Student: How does an antibody grip a largely helical surface where greasy leucines and a phenylalanine lie among acidic and basic side chains? My target is a DUF4351 domain-containing protein from a Polyangiaceae bacterium.

The target sequence is: MNTQEIMDRFQREAELRGERRGELRGELRGELRGRRNTILHLLRRKFGELPPNIAARIQAANADMLEKLEDKLLFASSLDEVFAP

The starting Fv is: VH: EVQLVESGGGLVQPGGSLRLSCVASGLTVSDYAMSWVRQAPGKGLEWVSAISAILGKTYYSDSVKGRFTISRDSSMNTLYLQMDSLRVEDTAVYFCARRGYYGSSGSGSSVNAFDYWGQGTLVTVSS VL: QSVVTQPPSVSAAPGQKVTISCSGGSFNIGSSSVSWYQQLPGTAPKLLIYDNSKRPSGIPDRFSGSKSGTSATLDITGLQTGDEADYYCGTGDASRGRYVFGGGTKLTVL

Structure prediction before any mutation:
């Protein structure tokens, strides 16, 4: 294997690693977006129209916040309770 | 209209297993939070387990956690309760119940409480 | 032994009024809405009151509910012999990820 062939292989392996990381990040963002939309749907079913600031907070929520909201949503009886510390 | 029908109760020995079923009609079981609630003979209501609407997250009372498993099957429109390591104190009538949700635009059909119940199935754990 | 307590029994004559109490804490009744259920002998529970004071369709207005602080009440007026049943309050406890029923109250109509 000459020097050029070695460099080409190294570059291709790095590109494949970058593609795999990009696919994983895309899957995680898609999962978060899906969870956010489902939680918004369930909150609207349970409480009716949401204040715009509440809808925005859900659309910005990370995975840890979504986990807490999912648990609170099932058992809470008001938006104040859903967002209580 | 909405109907919940439990089955699978019976007599089992301590340490045994049993699976309860709740067949739903007039609703899609995965669209609602569904619960199991039990009542020991001559005693009050005790919430046992729930599965959340759509997301399918599961929750258990401390008395059954680790021994019971709630699940659902959308193709059969059925809620299940797998009961393992049964104890005498698990003897009860087991009810399937739907937790209603507030509907959009002020629909009066959505109720944030246990608005529909089955008739129950008896589980007896005795040696 | 429920963390939400009810008197074990109440009684009154036909036509009279009873009040059934439901006492809890800040993390259940104090934070969540209360529902009430009627269980006639040998039957499944039936929803009477939700969101503290709302009646589902078909429940007469002689059943009413209210909540103050960590306590809730069910009032039944114009008592009928058919009201003889067990009554349960129920509420969520989002901090513990559970739902809780009161211990139940047996209503006798004498």
């Amino acid at each position: 294997m000459n020097t050029q062939e070695i460099m080409d292989r190294f570059q291709r392996e790095a590109e494949l690693r970058g593609e795999r990381r990009g696919e994983l990040r895309g899957e995680l963002r898609g999962e978060l977006r899906g969870r956010r939309n489902t939680i918004l749907h369930l909150l609207r079913r349970k409480f009716g129209e949401l204040p715009p600031n509440i809808a925005a907070r859900i659309q910005a929520a990370n995975a840890d916040m979504l986990e807490k909201l999912e648990d609170k949503l099932l058992f809470a009886s008001s938006l104040d309770e859903v967002f209580a510390p | 209209e909405v109907q919940l029908v439990e089955s699978g109760g019976g007599l089992v020995q301590p340490g045994g297993s049993l699976r309860l079923s709740c067949v739903a009609s007039g609703l899609t079981v995965s669209d609602y939070a569904m619960s199991w609630v039990r009542q020991a003979p001559g005693k009050g209501l005790e919430w046992v387990s729930a599965i959340s609407a759509i997301l399918g997250k599961t929750y258990y009372s401390d008395s059954v956690k680790g021994r019971f498993t709630i699940s659902r099957d959308s193709s059969m429109n059925t809620l299940y309760l797998q009961m393992d390591s049964l104890r005498v104190e698990d003897t009860a009538v087991y009810f399937c119940a739907r937790r209603g949700y507030y509907g959009s635009s002020g629909s009066g059909s959505s109720v944030n409480a246990f608005d529909y119940w089955g008739q129950g199935t008896l589980v007896t754990v005795s040696s | 032994q429920s963390v939400v307590t009810q008197p074990p029994s109440v009684s009154a004559a036909p036509g009279q009024k009873v009040t059934i109490s439901c006492s809890g804490g800040s993390f259940n009744i104090g934070s969540s809405s209360v529902s009430w259920y009627q269980q006639l002998p040998g039957t499944a529970p039936k929803l009477l009151i939700y969101d503290n004071s709302k009646r589902p369709s078909g429940i007469p207005d002689r059943f009413s509910g209210s909540k103050s602080g960590t306590s809730a009440t069910l009032d039944i007026t114009g008592l009928q012999t058919g009201d003889e049943a067990d009554y349960y309050c129920g509420t969520g406890d989002a901090s513990r990820g559970r739902y809780v029923f009161g211990g139940g109250t047996k209503l006798t109509v004498l």

Tutor: It has to cover the nonpolar groups while leaving nearby charges a partner or access to water. All structures and outcomes here are computed, not measured in an assay. Numbering is sequential along each chain, and residues without a VH or VL label are the target's. Each round is compared with the template, the best design so far.

Student: VH Tyr101 rests against Lys46, while VH Asn112 grazes Lys46, Ala76 and Ser77. Does VH Y101E/N112S favour or disfavour binding?

Tutor: It is predicted to do neither, so the template stays. VH Glu101 forms a salt bridge with Arg45, and VH Ser112 hydrogen-bonds to Lys46. These gains may just offset the lost ring contact.

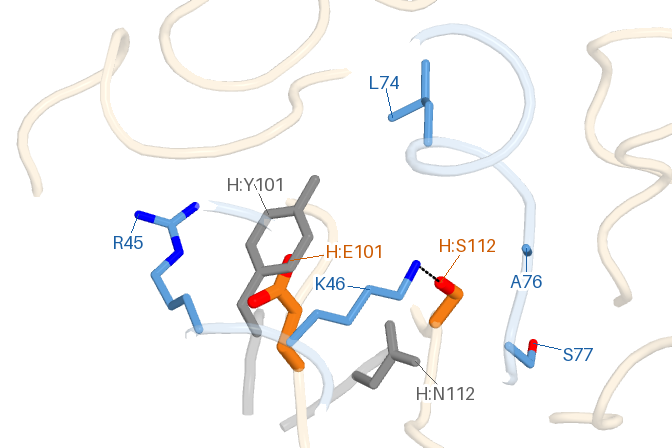
VH Y101E/N112S near Arg45 and Lys46, with old side chains gray, new ones orange and target residues blue. Here and below, any dashes link polar atoms that lie close in one sampled model; only those that persist from model to model count as bonds in the text.

Student: VH Tyr102 also lies against Lys46. Does the VH Y102W variant hold on more tightly?

Tutor: Seemingly not; its predicted grip loosens greatly, and no reliable binding arrangement emerges. The larger indole may not fit where the phenol does.

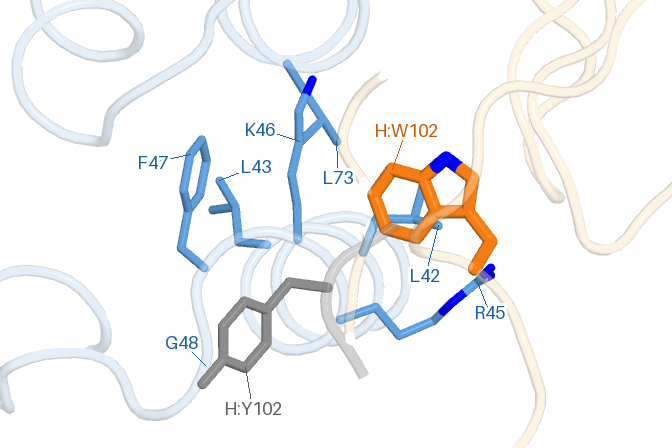
VH Y102W with Leu42, Arg45, Lys46 and Phe47.

Student: VL Gly92 and VL Gly97 only brush Phe75. What does VL G92L/G97F do to complex formation?

Tutor: It is predicted to be disfavoured. Both new side chains meet Phe75, and VL Phe97 also reaches Asp71. However, VH Trp47 loses Phe75, VH Lys57 stops packing against Glu70, and VL Ser33 loses its backbone hydrogen bond to Ser77. The combined bulk probably displaces existing contacts.

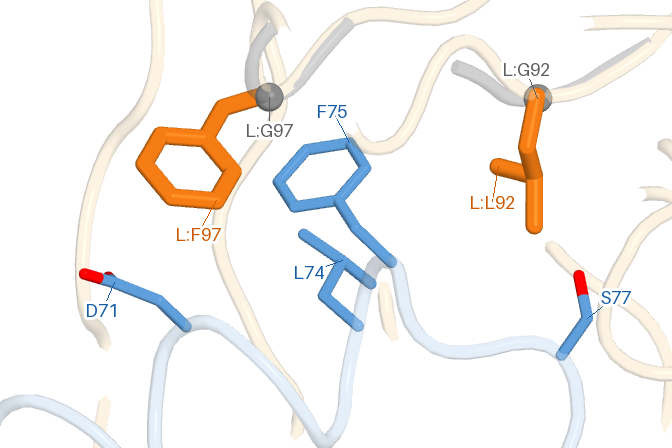
VL G92L/G97F with Asp71, Leu74, Phe75 and Ser77.

Student: VL Ala94 nestles against Phe75, Ala76 and Glu81. Comment on whether VL A94S favours binding.

Tutor: It strongly disfavours predicted binding, leaving no dependable model of the complex. In this template, the hydroxyl may give up water without finding a good partner.

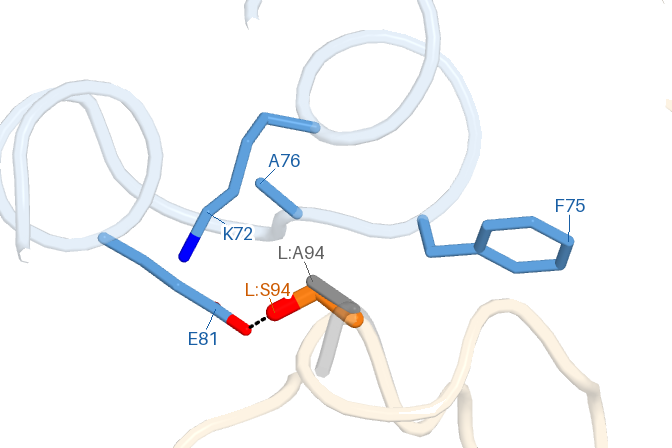
VL A94S with Lys72, Phe75, Ala76 and Glu81.

Student: VH Ala33 hardly reaches Leu74, and VL Tyr99 hardly reaches Phe75. Does VH A33F with VL Y99W tighten the hold?

Tutor: Seemingly not; the modelled hold is far weaker, with no convincing placement. Either enlargement could crowd the interface, since a light contact need not mean spare room.

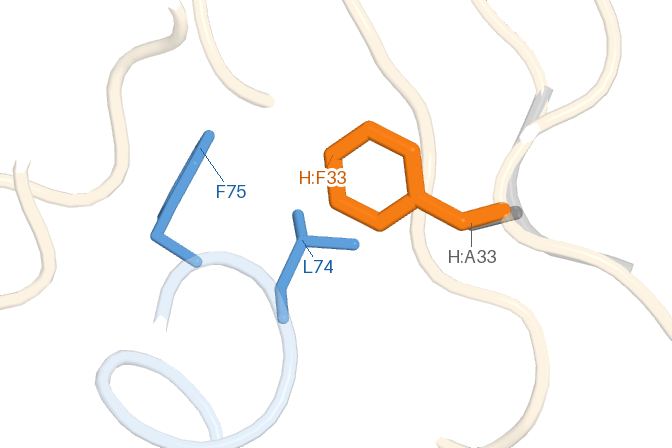
VH A33F with Leu74 and Phe75.

Student: VL Ser32 hydrogen-bonds to Glu81, and VL Asp93 skims Phe75. Predict the outcome of VL S32Y/D93Y.

Tutor: Complex formation is predicted to be strongly disfavoured, and the docking becomes uncertain. Losing the serine's bond or accommodating the rings could be responsible.

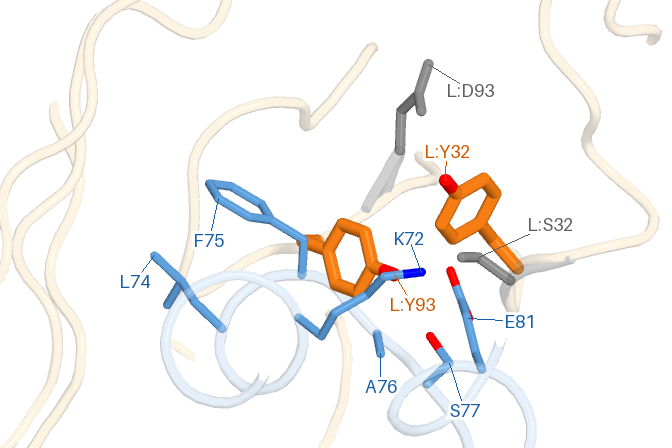
VL S32Y/D93Y with Phe75, Ser77 and Glu81.

Student: VH Tyr32 is at the fringe of Arg45, and VL Gly97 at the fringe of Phe75. Is binding favoured by VH Y32M with VL G97W?

Tutor: It is heavily disfavoured in the prediction, which finds no trustworthy arrangement. Tryptophan may be too large, or VH Tyr32 may support its loop; the pair cannot tell us which.

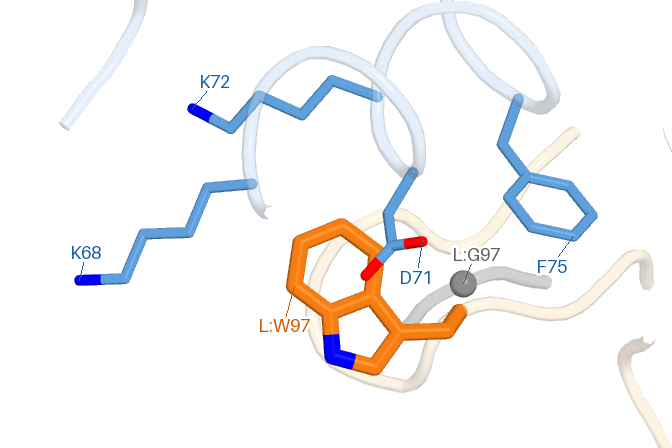
VL G97W with Asp71, Lys72 and Phe75.

Student: Take that same glycine beside Phe75. Does VL G97Y alone hold the target more tightly?

Tutor: Seemingly yes; predicted binding improves, and this becomes the template. VL Tyr97 lies against Asp71, Lys72 and Phe75. VH Tyr102 gains Leu42, though VH Lys57 loses its packing against Glu70. Tyrosine plausibly suits this mixed patch, with a ring to cover carbon and a hydroxyl that tolerates charged neighbours. The earlier phenylalanine and tryptophan came with other replacements, so neither is a clean comparison.

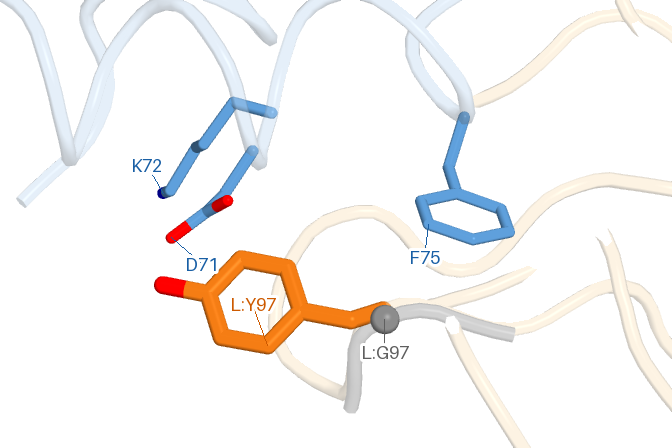
VL G97Y with Asp71, Lys72 and Phe75.

Student: VH Tyr59 hydrogen-bonds to Asp71 and covers Asp71, Leu74 and Phe75, while VL Ser33 makes a backbone bond to Ser77. How does VH Y59N with VL S33M affect complex formation?

Tutor: It is predicted to suffer greatly, with no credible docking. Asparagine may be too short to cover Leu74, though the methionine could also disturb its own loop.

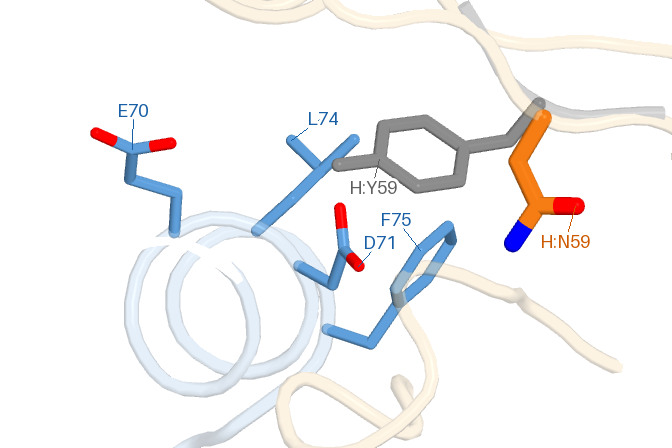
VH Y59N with Asp71, Leu74 and Phe75.

Student: In this template, VH Tyr101 just grazes Arg45. Comment on VH Y101E by itself.

Tutor: It favours predicted binding and joins the template. VH Glu101 lies along Arg45 and forms a salt bridge with it. VH Lys57 regains its packing against Glu70, while VH Tyr102 leaves Leu42. A charge pair probably offers more than a loosely placed ring. The first round also included VH N112S and lacked VL Tyr97, and either difference might explain its neutral result.

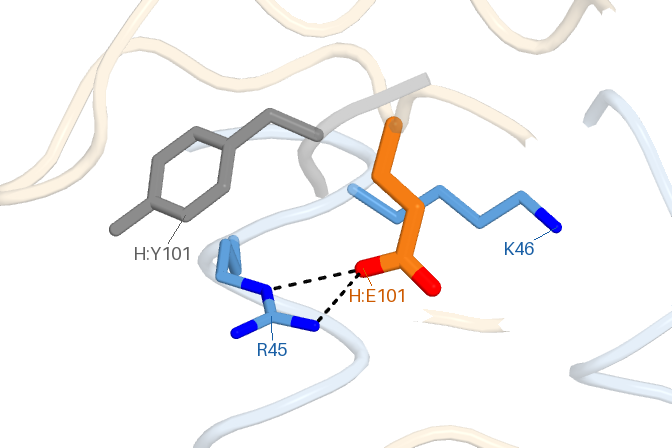
VH Y101E with Arg45 and Lys46.

Student: VH Tyr59 still bonds to Asp71 and covers Leu74 and Phe75. Does VH Y59K grip more tightly?

Tutor: Seemingly not; its predicted grip stays similar, so tyrosine remains. VH Lys59 keeps the packing and forms a salt bridge with Asp71, its long carbon chain apparently standing in for the ring. Gains elsewhere, including a salt bridge from VH Lys57 to Glu67, may be offset by VL Tyr99 losing Phe75 and its bond to the Leu74 backbone.

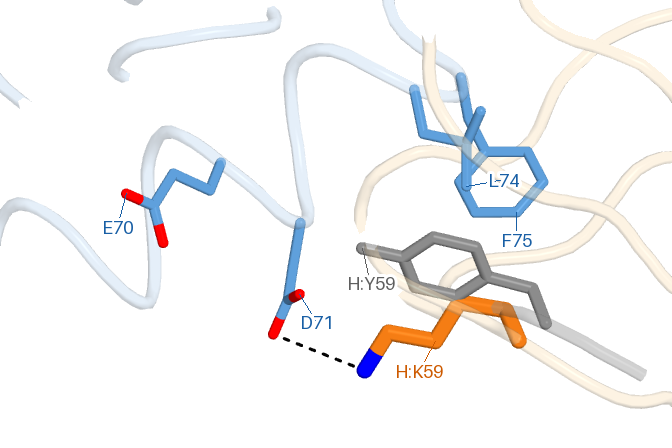
VH Y59K with Asp71, Leu74 and Phe75.

Student: VL Ala94 contacts Phe75, Ala76 and Glu81, and VL Tyr97 contacts Asp71, Lys72 and Phe75. Predict the outcome of VL A94S/Y97E.

Tutor: Complex formation is predicted to be sharply disfavoured, and no placement is reliable. Glutamate removes the ring and may repel Asp71, but the serine was already harmful alone in the starting design.

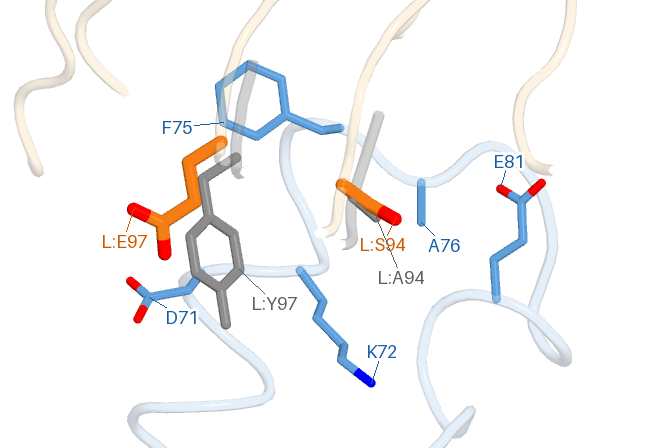
VL A94S/Y97E with Asp71, Lys72, Phe75 and Glu81.

Student: VH Glu101 pairs with Arg45, and VL Asp93 lightly brushes Phe75. Does VH E101Q with VL D93H favour binding?

Tutor: It greatly disfavours computed binding, leaving the arrangement unresolved. Glutamine cannot keep the salt bridge. Still, both variants that replace VL Asp93 fare badly, so that residue may help shape its loop.

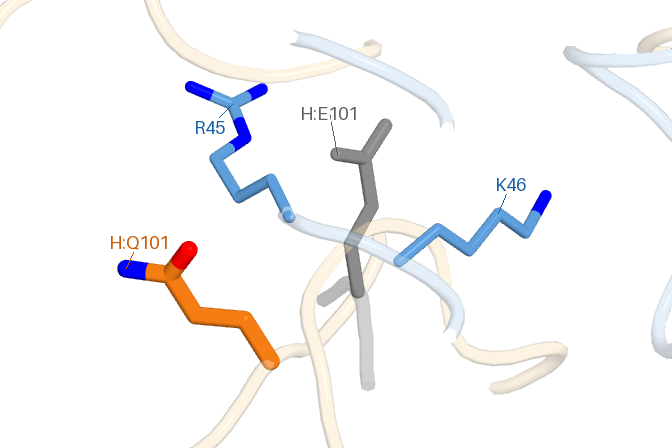
VH E101Q with Arg45 and Lys46.

Student: VH Arg99 has no lasting contact with the target, and VL Ala94 still meets Phe75, Ala76 and Glu81. Does VH R99Y with VL A94S hold on more tightly?

Tutor: Seemingly yes; the predicted hold strengthens, and both enter the template. VH Tyr99 packs against Phe75, while VL Ser94 contacts Lys72 and Ala76 and hydrogen-bonds to Glu81. VH Ala50 gains Phe75 as VH Tyr59 and VL Tyr97 release it. This rearrangement may give the serine a partner it lacked in earlier rounds, but neither replacement can take the credit alone.

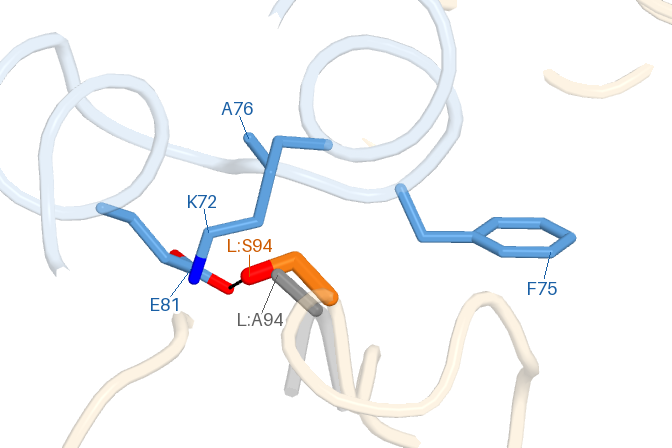
VL A94S with Lys72, Phe75, Ala76 and Glu81.

Student: VL Tyr99 now sits against Phe75. What does VL Y99N do to complex formation?

Tutor: It is predicted to be strongly disfavoured. VL Asn99 still touches Phe75, but VH Ala50 and VH Tyr99 lose it, and the backbone bond between VH Gly103 and Arg45 disappears. The ring probably helps organise the pocket around Phe75 in a way a small amide cannot.

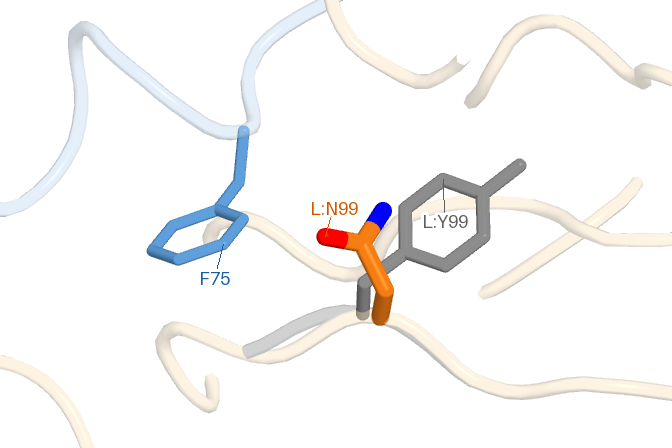
VL Y99N with Phe75.

Student: VH Tyr99 also presses on Phe75. Comment on whether VH Y99H favours binding.

Tutor: It disfavours predicted binding by a wide margin. The binder shifts, and VH His99 merely skims Leu74. VH Trp47 and VH Ala50 lose Phe75, and VH Lys57 loses its salt bridge to Glu70. The smaller, more polar ring seems a poor wall for this pocket.

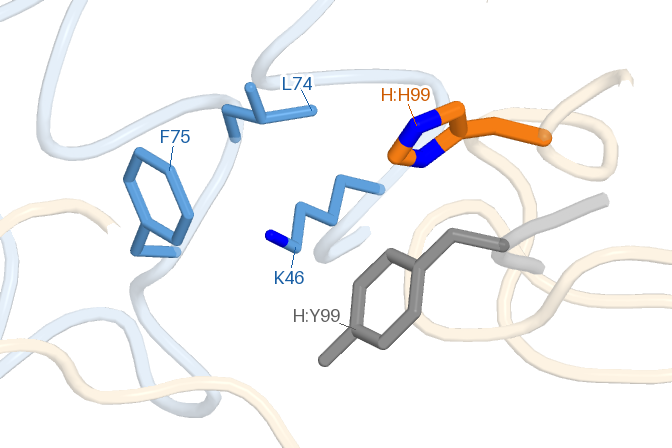
VH Y99H with Lys46, Leu74 and Phe75.

Student: VH Tyr59 hydrogen-bonds to Asp71 and lies against Asp71 and Leu74. Does VH Y59F tighten the grip?

Tutor: Seemingly not; the modelled grip stays similar, and the template is unchanged. VH Phe59 keeps the packing without the hydrogen bond. Together with the lysine result, this suggests that covering the surface matters more than the hydroxyl.

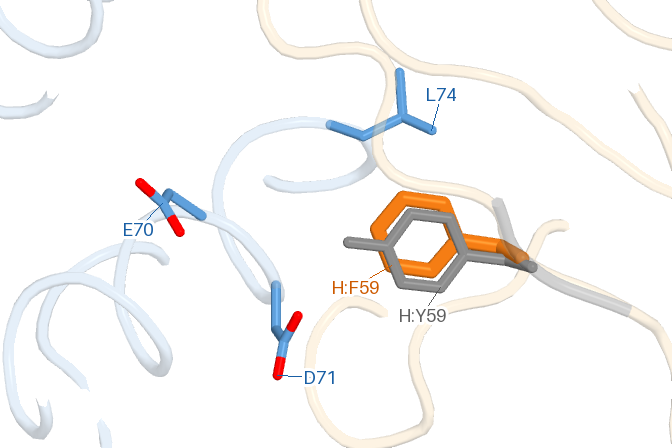
VH Y59F with Glu70, Asp71 and Leu74.

Student: Which design comes out best overall?

Tutor: The one carrying VH R99Y/Y101E and VL A94S/G97Y. It is predicted to bind far better than the start, with a confidently modelled interface.

Its sequence is: VH: EVQLVESGGGLVQPGGSLRLSCVASGLTVSDYAMSWVRQAPGKGLEWVSAISAILGKTYYSDSVKGRFTISRDSSMNTLYLQMDSLRVEDTAVYFCARYGEYGSSGSGSSVNAFDYWGQGTLVTVSS VL: QSVVTQPPSVSAAPGQKVTISCSGGSFNIGSSSVSWYQQLPGTAPKLLIYDNSKRPSGIPDRFSGSKSGTSATLDITGLQTGDEADYYCGTGDSSRYRYVFGGGTKLTVL

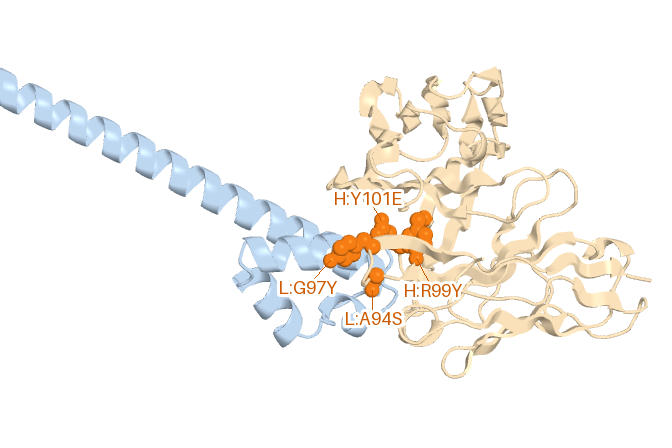
The whole final complex, with the target pale blue, the binder pale orange and side chains that differ from the start as orange spheres.

Student: So what does this target want from a binder?

Tutor: The predictions favour an aromatic pocket for Phe75, built from VH Trp47, VH Tyr99 and VL Tyr99 alongside little VH Ala50. They favour tyrosine at VL 97 over Asp71 and Lys72, and a ring or long side chain at VH 59 over Asp71 and Leu74. VH Ile54 and VH Leu55, never varied here, cover Thr38 and Leu42.

Around that core, they favour complementary charge, with VH Glu101 facing Arg45 and the unchanged VH Lys57 facing Glu70 and Asp71. Small polar residues at VL 32 and VL 33 meet Ser77 and Glu81, while serine at VL 94 works only in the design that also gains VH Tyr99.

They argue against smaller polar residues at either position 99, tryptophan at VH 102, and adding bulk in several places at once. With less certainty, because the replacements were paired, they also argue against removing VL Asp93 or putting an acid at VL 97.